The target is the CRISPR-associated protein Csx16 from Gammaproteobacteria.

Target sequence: MTTLFVSRHPGALDWAAGEGLAVDAVIAHLDPQTIQPGDVVIGTLPIHLAARVCERGGRYLHLSLELPPDWRGRELSAADLRRFGARLEEYRVIPIAADPLRPD

Starting nanobody, numbered sequentially along the chain like the target: QVQLQESGGGLVQAGGSLRLSCAASGSDFSIILMGWYRQAPGKQRELVAAITSRGNPLYANSVKGRFTISRDNAANTVYLQMNSLKPEDTAVYYCNVLVQGRGDDVEEYWGQGTQVTVSS

In silico complex, binder last:
């Protein structure tokens, strides 16, 4: 079991440190082909990458927060993350259909 | 490009101490995260400790309380003080740096590794 924290944002890294999270790697960009069954991925992945993690037998822990619209794209400190309710929530993401709007 | 120079490895008896250092040099970069990974023979490389640009450390559970990471931002240098060393700490230790280049590009750099051997 390998626990990966996927983030390039200093505030998220500071938050993880303050929470005392134990992780086996910190990476800026996830290549989902490297995921092994039983791996744990923590981050704010796009939904399709989270689905790939789950498809390969990994667990996805989302760094969830209640971000006001005016704060989107801003660099958030660890204090900002706590202010906006940062927490880990586990999701099992499953795609339902490929190309659902494409005619056959 | 960023170049990393590691030092401080070696052989030590169990219960002993070592201090690793890693200096980052190069042009036109901003360091996001500095730290060490280690790899023992037959095992995957694993994080040991990392420290953010604001000085907030992150440790693997196996080293908490025994290892201390610190950094000198002016020198772009990170230090790992390793106390109460155990034979299980025997590994090649790799300096690792995440940098923000121009724009939003994030680049990862690795040192060549330094051997730490802890004898019983």
């Amino acid at each position: 079991m390998t626990t990966l924290f996927v983030s390039r944002h200093p505030g998220a890294l500071d938050w993880a440190a303050g929470e005392g999270l134990a992780v086996d790697a910190v990476i800026a960009h996830l290549d989902p082909q490297t995921i092994q069954p039983g791996d744990v991925v923590i981050g704010t992945l796009p939904i399709h990458l989270a689905a790939r993690v789950c498809e390969r037998g990994g667990r996805y822990l989302h760094l969830s927060l209640e971000l006001p619209p005016d704060w989107r794209g801003r660099e958030l400190s660890a204090a900002d993350l706590r202010r906006f309710g940062a927490r880990l929530e586990e999701y099992r993401v499953i795609p339902i259909a490929a190309d659902p709007l494409r005619p056959d | 490009q960023v170049q990393l120079q590691e030092s401080g490895g070696g052989l030590v008896q169990a219960g002993g101490s070592l201090r690793l250092s890693c200096a980052a040099s190069g042009s036109d970069f901003s360091i996001i995260l500095m730290g060490w990974y280690r790899q023992a023979p037959g095992k995957q490389r694993e994080l040991v400790a990392a420290i953010t640009s604001r000085g907030n450390p992150l440790y693997a559970n196996s080293v908490k309380g025994r290892f201390t990471i610190s950094r000198d931002n002016a020198a772009n240098t990170v230090y790992l003080q390793m106390n109460s060393l155990k034979p299980e700490d025997t590994a090649v230790y790799y300096c690792n740096v995440l940098v923000q280049g121009r724009g939003d590009d994030v680049e990862e750099y690795w040192g060549q590794g330094t051997q730490v051997t802890v004898s019983s």

Every structure and every effect on binding described here comes from computation, not from experiment.

P57L, L58I and V106W together likely make a far poorer binder than the starting design, which serves as the template. Originally, CDR2 residue P57 grazes the target's A17, L58 rests on its helical A16 and A17, and V106 in CDR3 lies against its R8 and A28. The mutant cannot be placed reliably on the target, and no single substitution can be blamed.

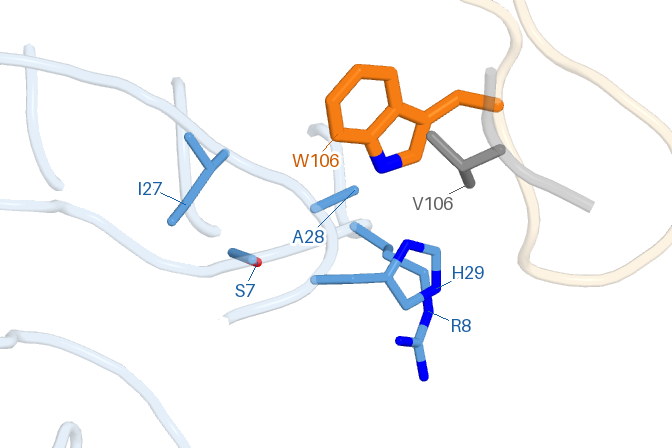
V106W near the target's R8, I27, A28 and H29, with the old side chain gray, the new one orange and target residues blue. Each close-up shows one of several predicted models, with close polar atoms joined by dashes; the discussion ignores those that don't recur across predictions.

With Q100I, predicted affinity for the target is maintained. Neither glutamine nor isoleucine makes a lasting contact from this CDR3 position, so the added hydrophobicity appears to go unused. The backbone hydrogen bond from the binder's D104 to the target's R8 disappears without evident cost. The template is unchanged.

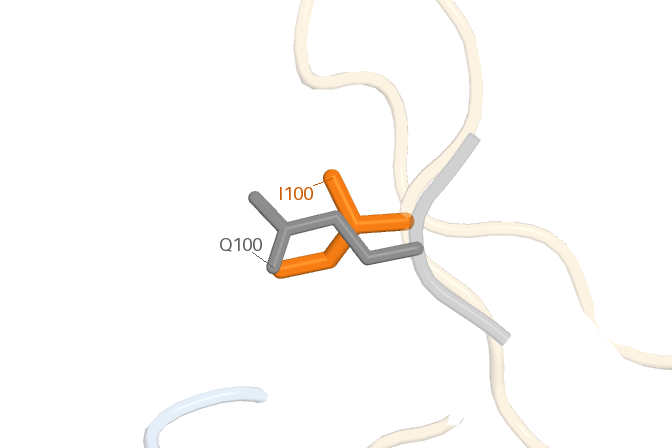
Q100I, with no target residue close enough to be drawn.

Swap in L33M and the nanobody ends up a weaker binder in the prediction. L33, in CDR1, sits against V26 on a target strand, whereas the methionine mutant has no dependable bound structure. Both side chains are nonpolar, so leucine's shape may matter more than hydrophobicity alone. L33 stays.

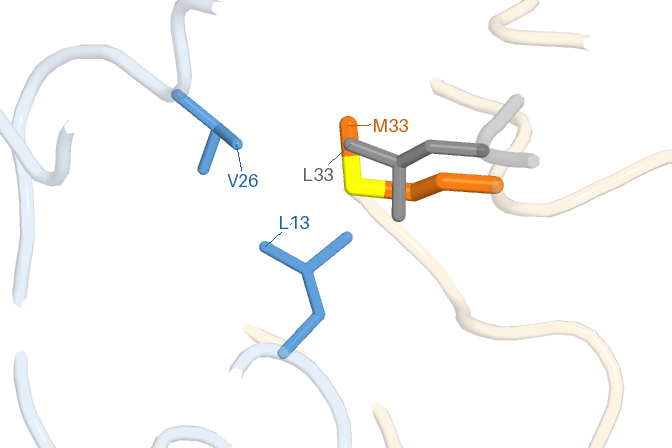
L33M beside the target's L13 and V26.

According to the prediction, L58V makes the binder far worse at holding the target. Leucine covers the target's A16 and A17, and with valine the binding mode becomes uncertain. Alanines offer only methyl groups, so a shorter side chain plausibly fails to reach them. This lone substitution marks position 58 as sensitive, and it is discarded.

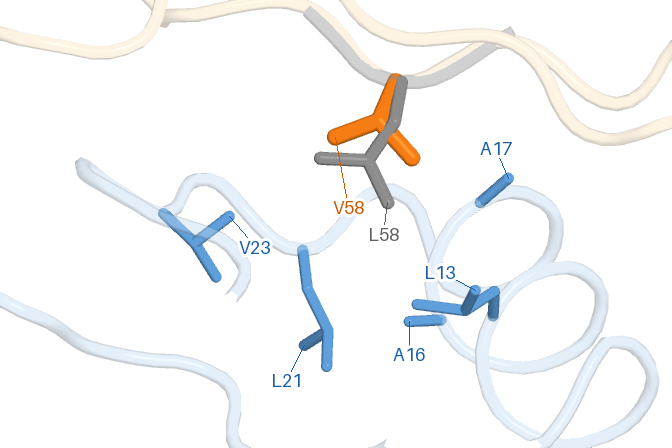
L58V laid onto the earlier design's pose, near the target's L13, A16, A17 and V23.

I32Y in CDR1 likely leaves binding on par with the template. Isoleucine touches the target's P10, and tyrosine reaches both P10 and L13. An aromatic ring is a reasonable partner for these nonpolar helix residues, but the wider contact brings no clear benefit, and I32 is kept.

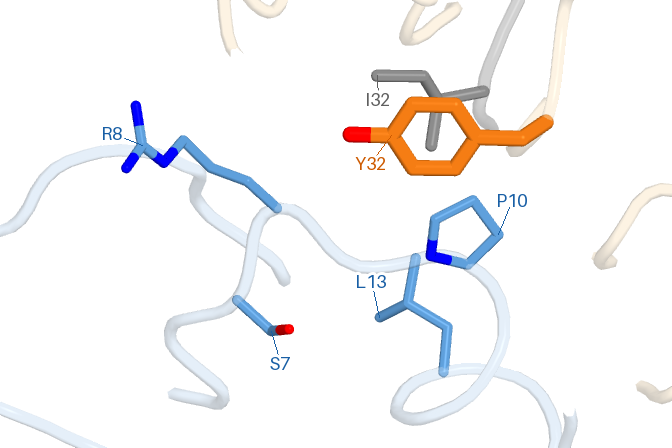
I32Y near the target's R8, P10 and L13.

For N56L with Y59E, both in CDR2, computed affinity improves. N56 gives up a hydrogen bond to the target's D14, and leucine lies against that residue instead. Position 59 only skims the target's loop around L21 and A22 with either side chain. The binder's R54 now forms a salt bridge with D14, which may make up for the lost bond. The credit cannot be divided, and the double mutant becomes the template.

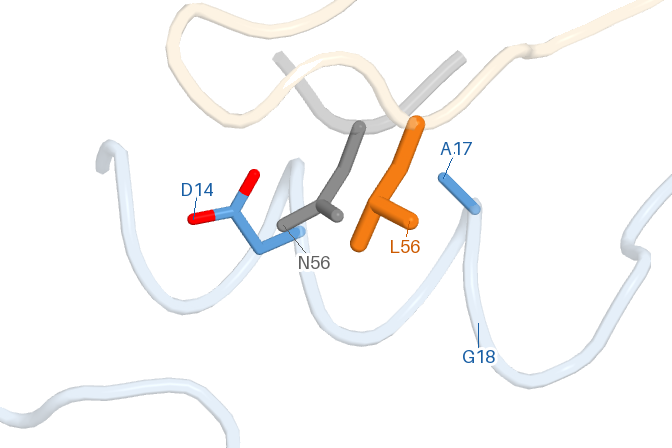
N56L near the target's D14, A17 and G18.

Introduce R54N, E59Y and V106L and the result is a weaker predicted binder. At CDR2 position 54, a neutral hydrogen bond replaces the salt bridge to the target's D14. Y59 remains peripheral, while L106 touches the target's R8 and A28, where valine in this template touches only R8. Either the lost charge pair or the fit of leucine could be responsible, and none of the substitutions is retained.

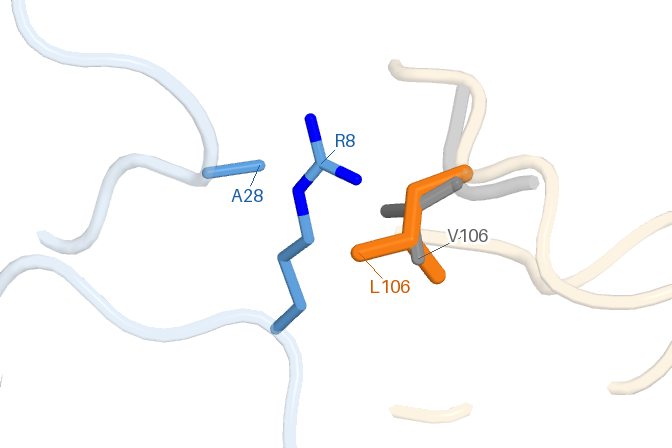
V106L beside the target's R8 and A28.

The prediction has I32V, R54H and P57L making the binder worse at holding the target. The smaller V32 still meets the target's P10, and L57 brushes A17 as lightly as proline does. H54 hydrogen-bonds to the target's D14, but the salt bridge is gone. The mutant gains no new partner to offset this, and the template stands.

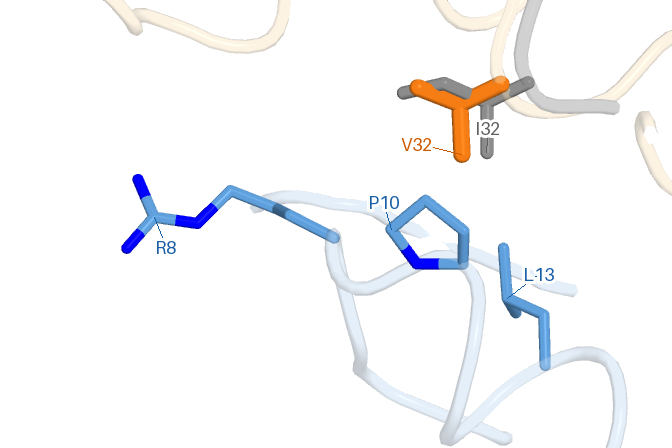
I32V near the target's R8, P10 and L13.

I32V, L56G and V106M likely give a poorer binder than the template. V32 and M106 keep their contacts with the target's P10 and R8, respectively. Glycine has no side chain to lay against the target's D14 and merely grazes A17. That loss is the most visible explanation, although it is not tested alone. The mutant is dropped.

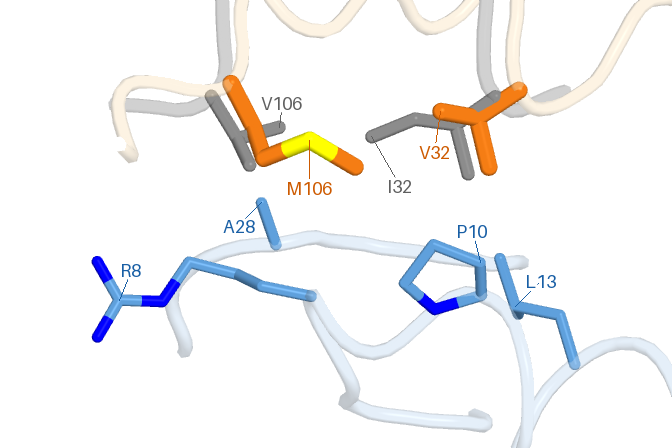
I32V and V106M with the target's R8, P10, L13 and A28.

With I32L and V106L, modelled affinity worsens. Position 32 still touches the target's P10 and position 106 its R8, so the contacts do not explain the decline. Leucine and isoleucine have the same atoms but branch differently, and leucine also reaches farther than valine, so a subtle misfit is possible. The template is kept.

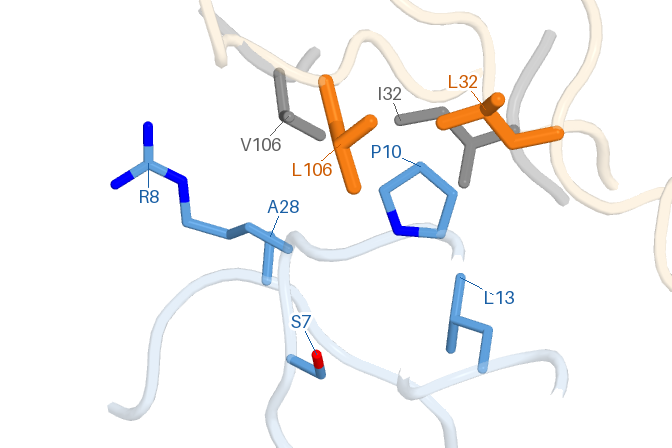
I32L and V106L with the target's R8, P10, L13 and A28.

Swap in L58F, L98Y and E108K and the nanobody is expected to end up a far weaker binder. In the template, L58 covers the target's A16 and A17, CDR3 residue L98 only just reaches V26, and E108, also in CDR3, has no stable partner. After two enlargements and a charge reversal, no trustworthy complex emerges. The cause cannot be assigned, and the combination is set aside.

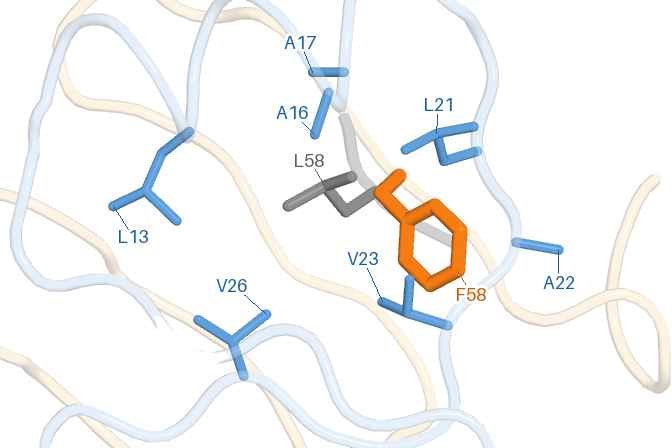
L58F laid onto the earlier design's pose, near the target's A16, A17, V23 and V26.

According to the prediction, I32L, R54N and E59Y make the binder better at holding the target. L32 now spreads beyond the target's P10 to R8 and L13, N54 hydrogen-bonds to D14, and Y59 stays marginal. The binder's framework Q44 also gains a hydrogen bond to the target's T2. Evidently the salt bridge is dispensable here. Each of these substitutions has already appeared in a poorer mutant containing V106L, which casts suspicion on leucine at 106. This mutant becomes the template.

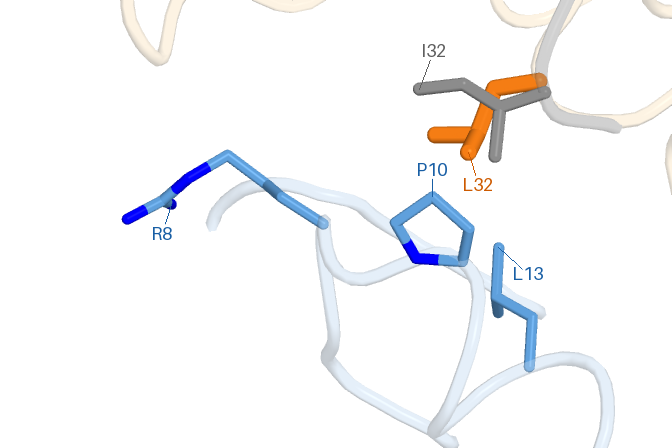
I32L beside the target's R8, P10 and L13.

L98W in CDR3 likely yields a better binder than the template. Leucine hardly reaches the target's V26, whereas tryptophan lies against L13, V26, I27 and A28. Its broad ring system seems to fill a nonpolar space between helix and strand. The binder's L32 loses contact with the target's R8, and the bond between its Q44 and the target's T2 lapses, yet the gain survives. Here the credit belongs to one substitution, and W98 is carried forward.

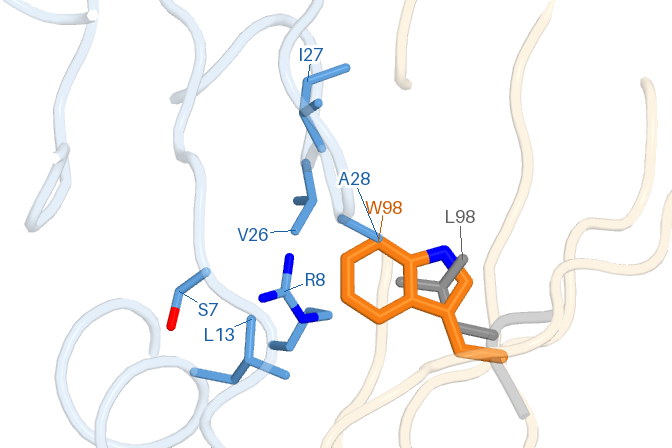
L98W among the target's L13, V26, I27 and A28.

For L33I, Y59E and D104G, predicted affinity falls. I33 loses the target's V26 and only brushes L13, while G104 in CDR3 no longer makes the backbone hydrogen bond to R8. Position 59 stays at the fringe. Since the bond to R8 vanished harmlessly in the Q100I mutant and L33M was harmful alone, position 33 is the likelier cause. The template remains.

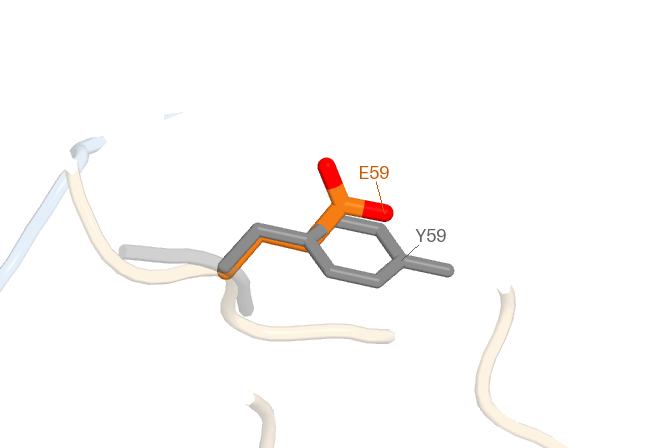
Y59E, with no target residue close enough to be drawn.

Swap in D105E and the mutant is predicted to bind much like the template. In CDR3, aspartate hydrogen-bonds to the target's H29, while the longer glutamate keeps the charge but only skims that residue. The bond seems to contribute little, perhaps because water competes for these polar groups. D105 is kept.

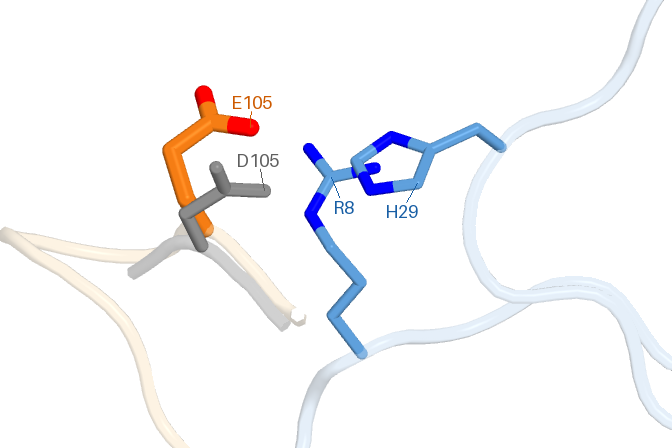
D105E near the target's R8 and H29.

In the prediction, L56M, P57V and L58N make the binder far worse at holding the target. These substitutions rewrite the CDR2 stretch that meets the target's D14, A16 and A17, and the mutant has no reliable placement. Putting a polar amide against two alanines is a plausible fault, given the sensitivity of position 58, but the other changes may contribute. None is adopted.

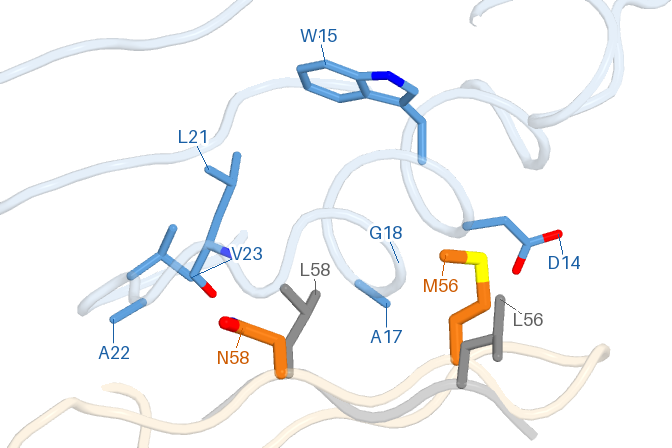
L58N and L56M laid onto the earlier design's pose, near the target's D14, A17 and V23.

P57M, L58F and V106I likely make a better binder than the template. F58 keeps the target's A16 and A17 and extends to V23 and V26, a nonpolar patch well suited to a phenyl ring. M57 only grazes A17, and I106 preserves contact with R8 and A28. The binder's framework L47 loses the target's V23, while its Q44 regains the bond to T2. F58 shows the clearest structural gain, though it is not isolated, and its poor showing alongside L98Y and E108K suggests that context matters. All three substitutions enter the template.

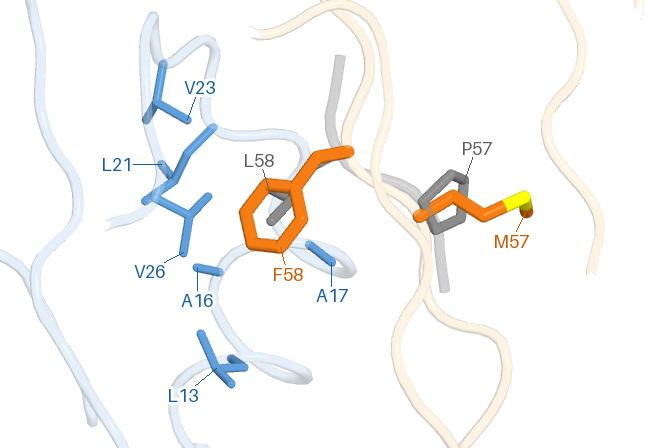
L58F and P57M with the target's A16, A17, V23 and V26.

With L32P, L56N and F58L, computed affinity worsens sharply. P32 lets go of the target's P10 and L13, and L58 retreats from V23 and V26 to the two alanines. N56 recovers its hydrogen bond to the target's D14, while the bond between the binder's Q44 and the target's T2 is lost. The restored polar contact apparently cannot replace so much nonpolar packing, and the template stays.

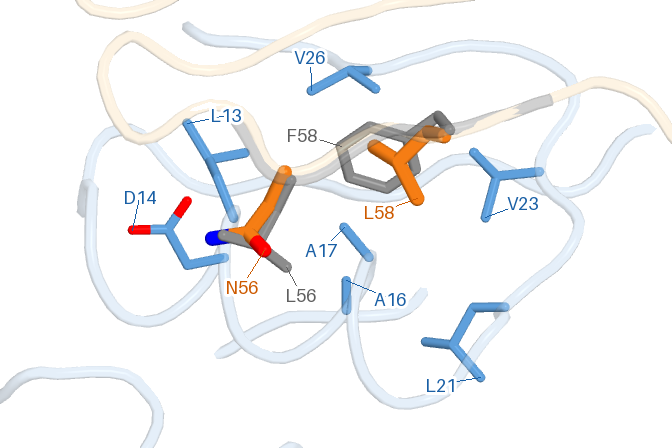
F58L and L56N with the target's D14, A16, A17, V23 and V26.

The best design overall carries I32L, R54N, N56L, P57M, L58F, L98W and V106I. It has a confidently modelled interface and is predicted to bind far better than the starting nanobody.

Final sequence: QVQLQESGGGLVQAGGSLRLSCAASGSDFSILLMGWYRQAPGKQRELVAAITSNGLMFYANSVKGRFTISRDNAANTVYLQMNSLKPEDTAVYYCNVWVQGRGDDIEEYWGQGTQVTVSS

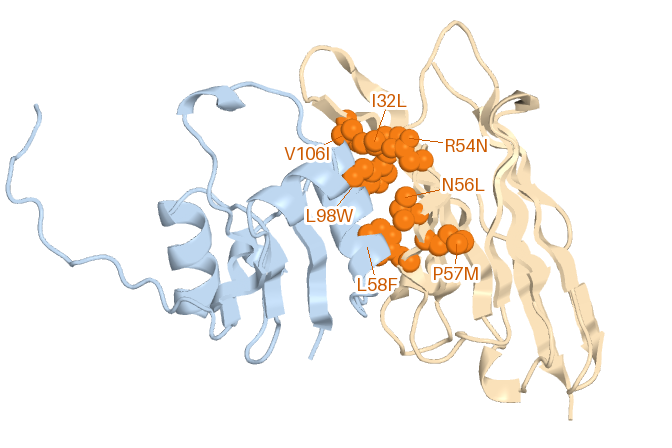
The whole final complex, with the target pale blue, the binder pale orange and side chains that differ from the start shown as orange spheres.

For this target, the predictions favor large nonpolar side chains across the surface between helix and strand. Tryptophan at binder position 98, spanning the target's L13 and V26 to A28, is the best-supported gain. Position 58 suits leucine or, in the final context, phenylalanine over the target's A16 and A17. Leucine is preferred at 33 against V26, leucine at 32 covers P10 and L13, and valine or isoleucine at 106 fits against R8 and A28.

Polar contacts frame this core. The target's D14 is met by hydrogen bonds from the binder's T52 and N54, with L56 alongside, and no salt bridge is required. Framework residues Y37 and L47 hydrogen-bond to the target's backbone at V26 and D24, respectively. They persist from start to finish, although T52, Y37 and L47 are never varied.

The predictions argue against valine at 58 and methionine at 33. With less certainty, because they appear only in combinations, they also disfavor isoleucine or asparagine at 58, isoleucine at 33, proline at 32, glycine at 56, and leucine, methionine or tryptophan at 106. The substitutions tried at 100 and 105 make little difference, and positions 57 and 59 remain at the edge of the interface.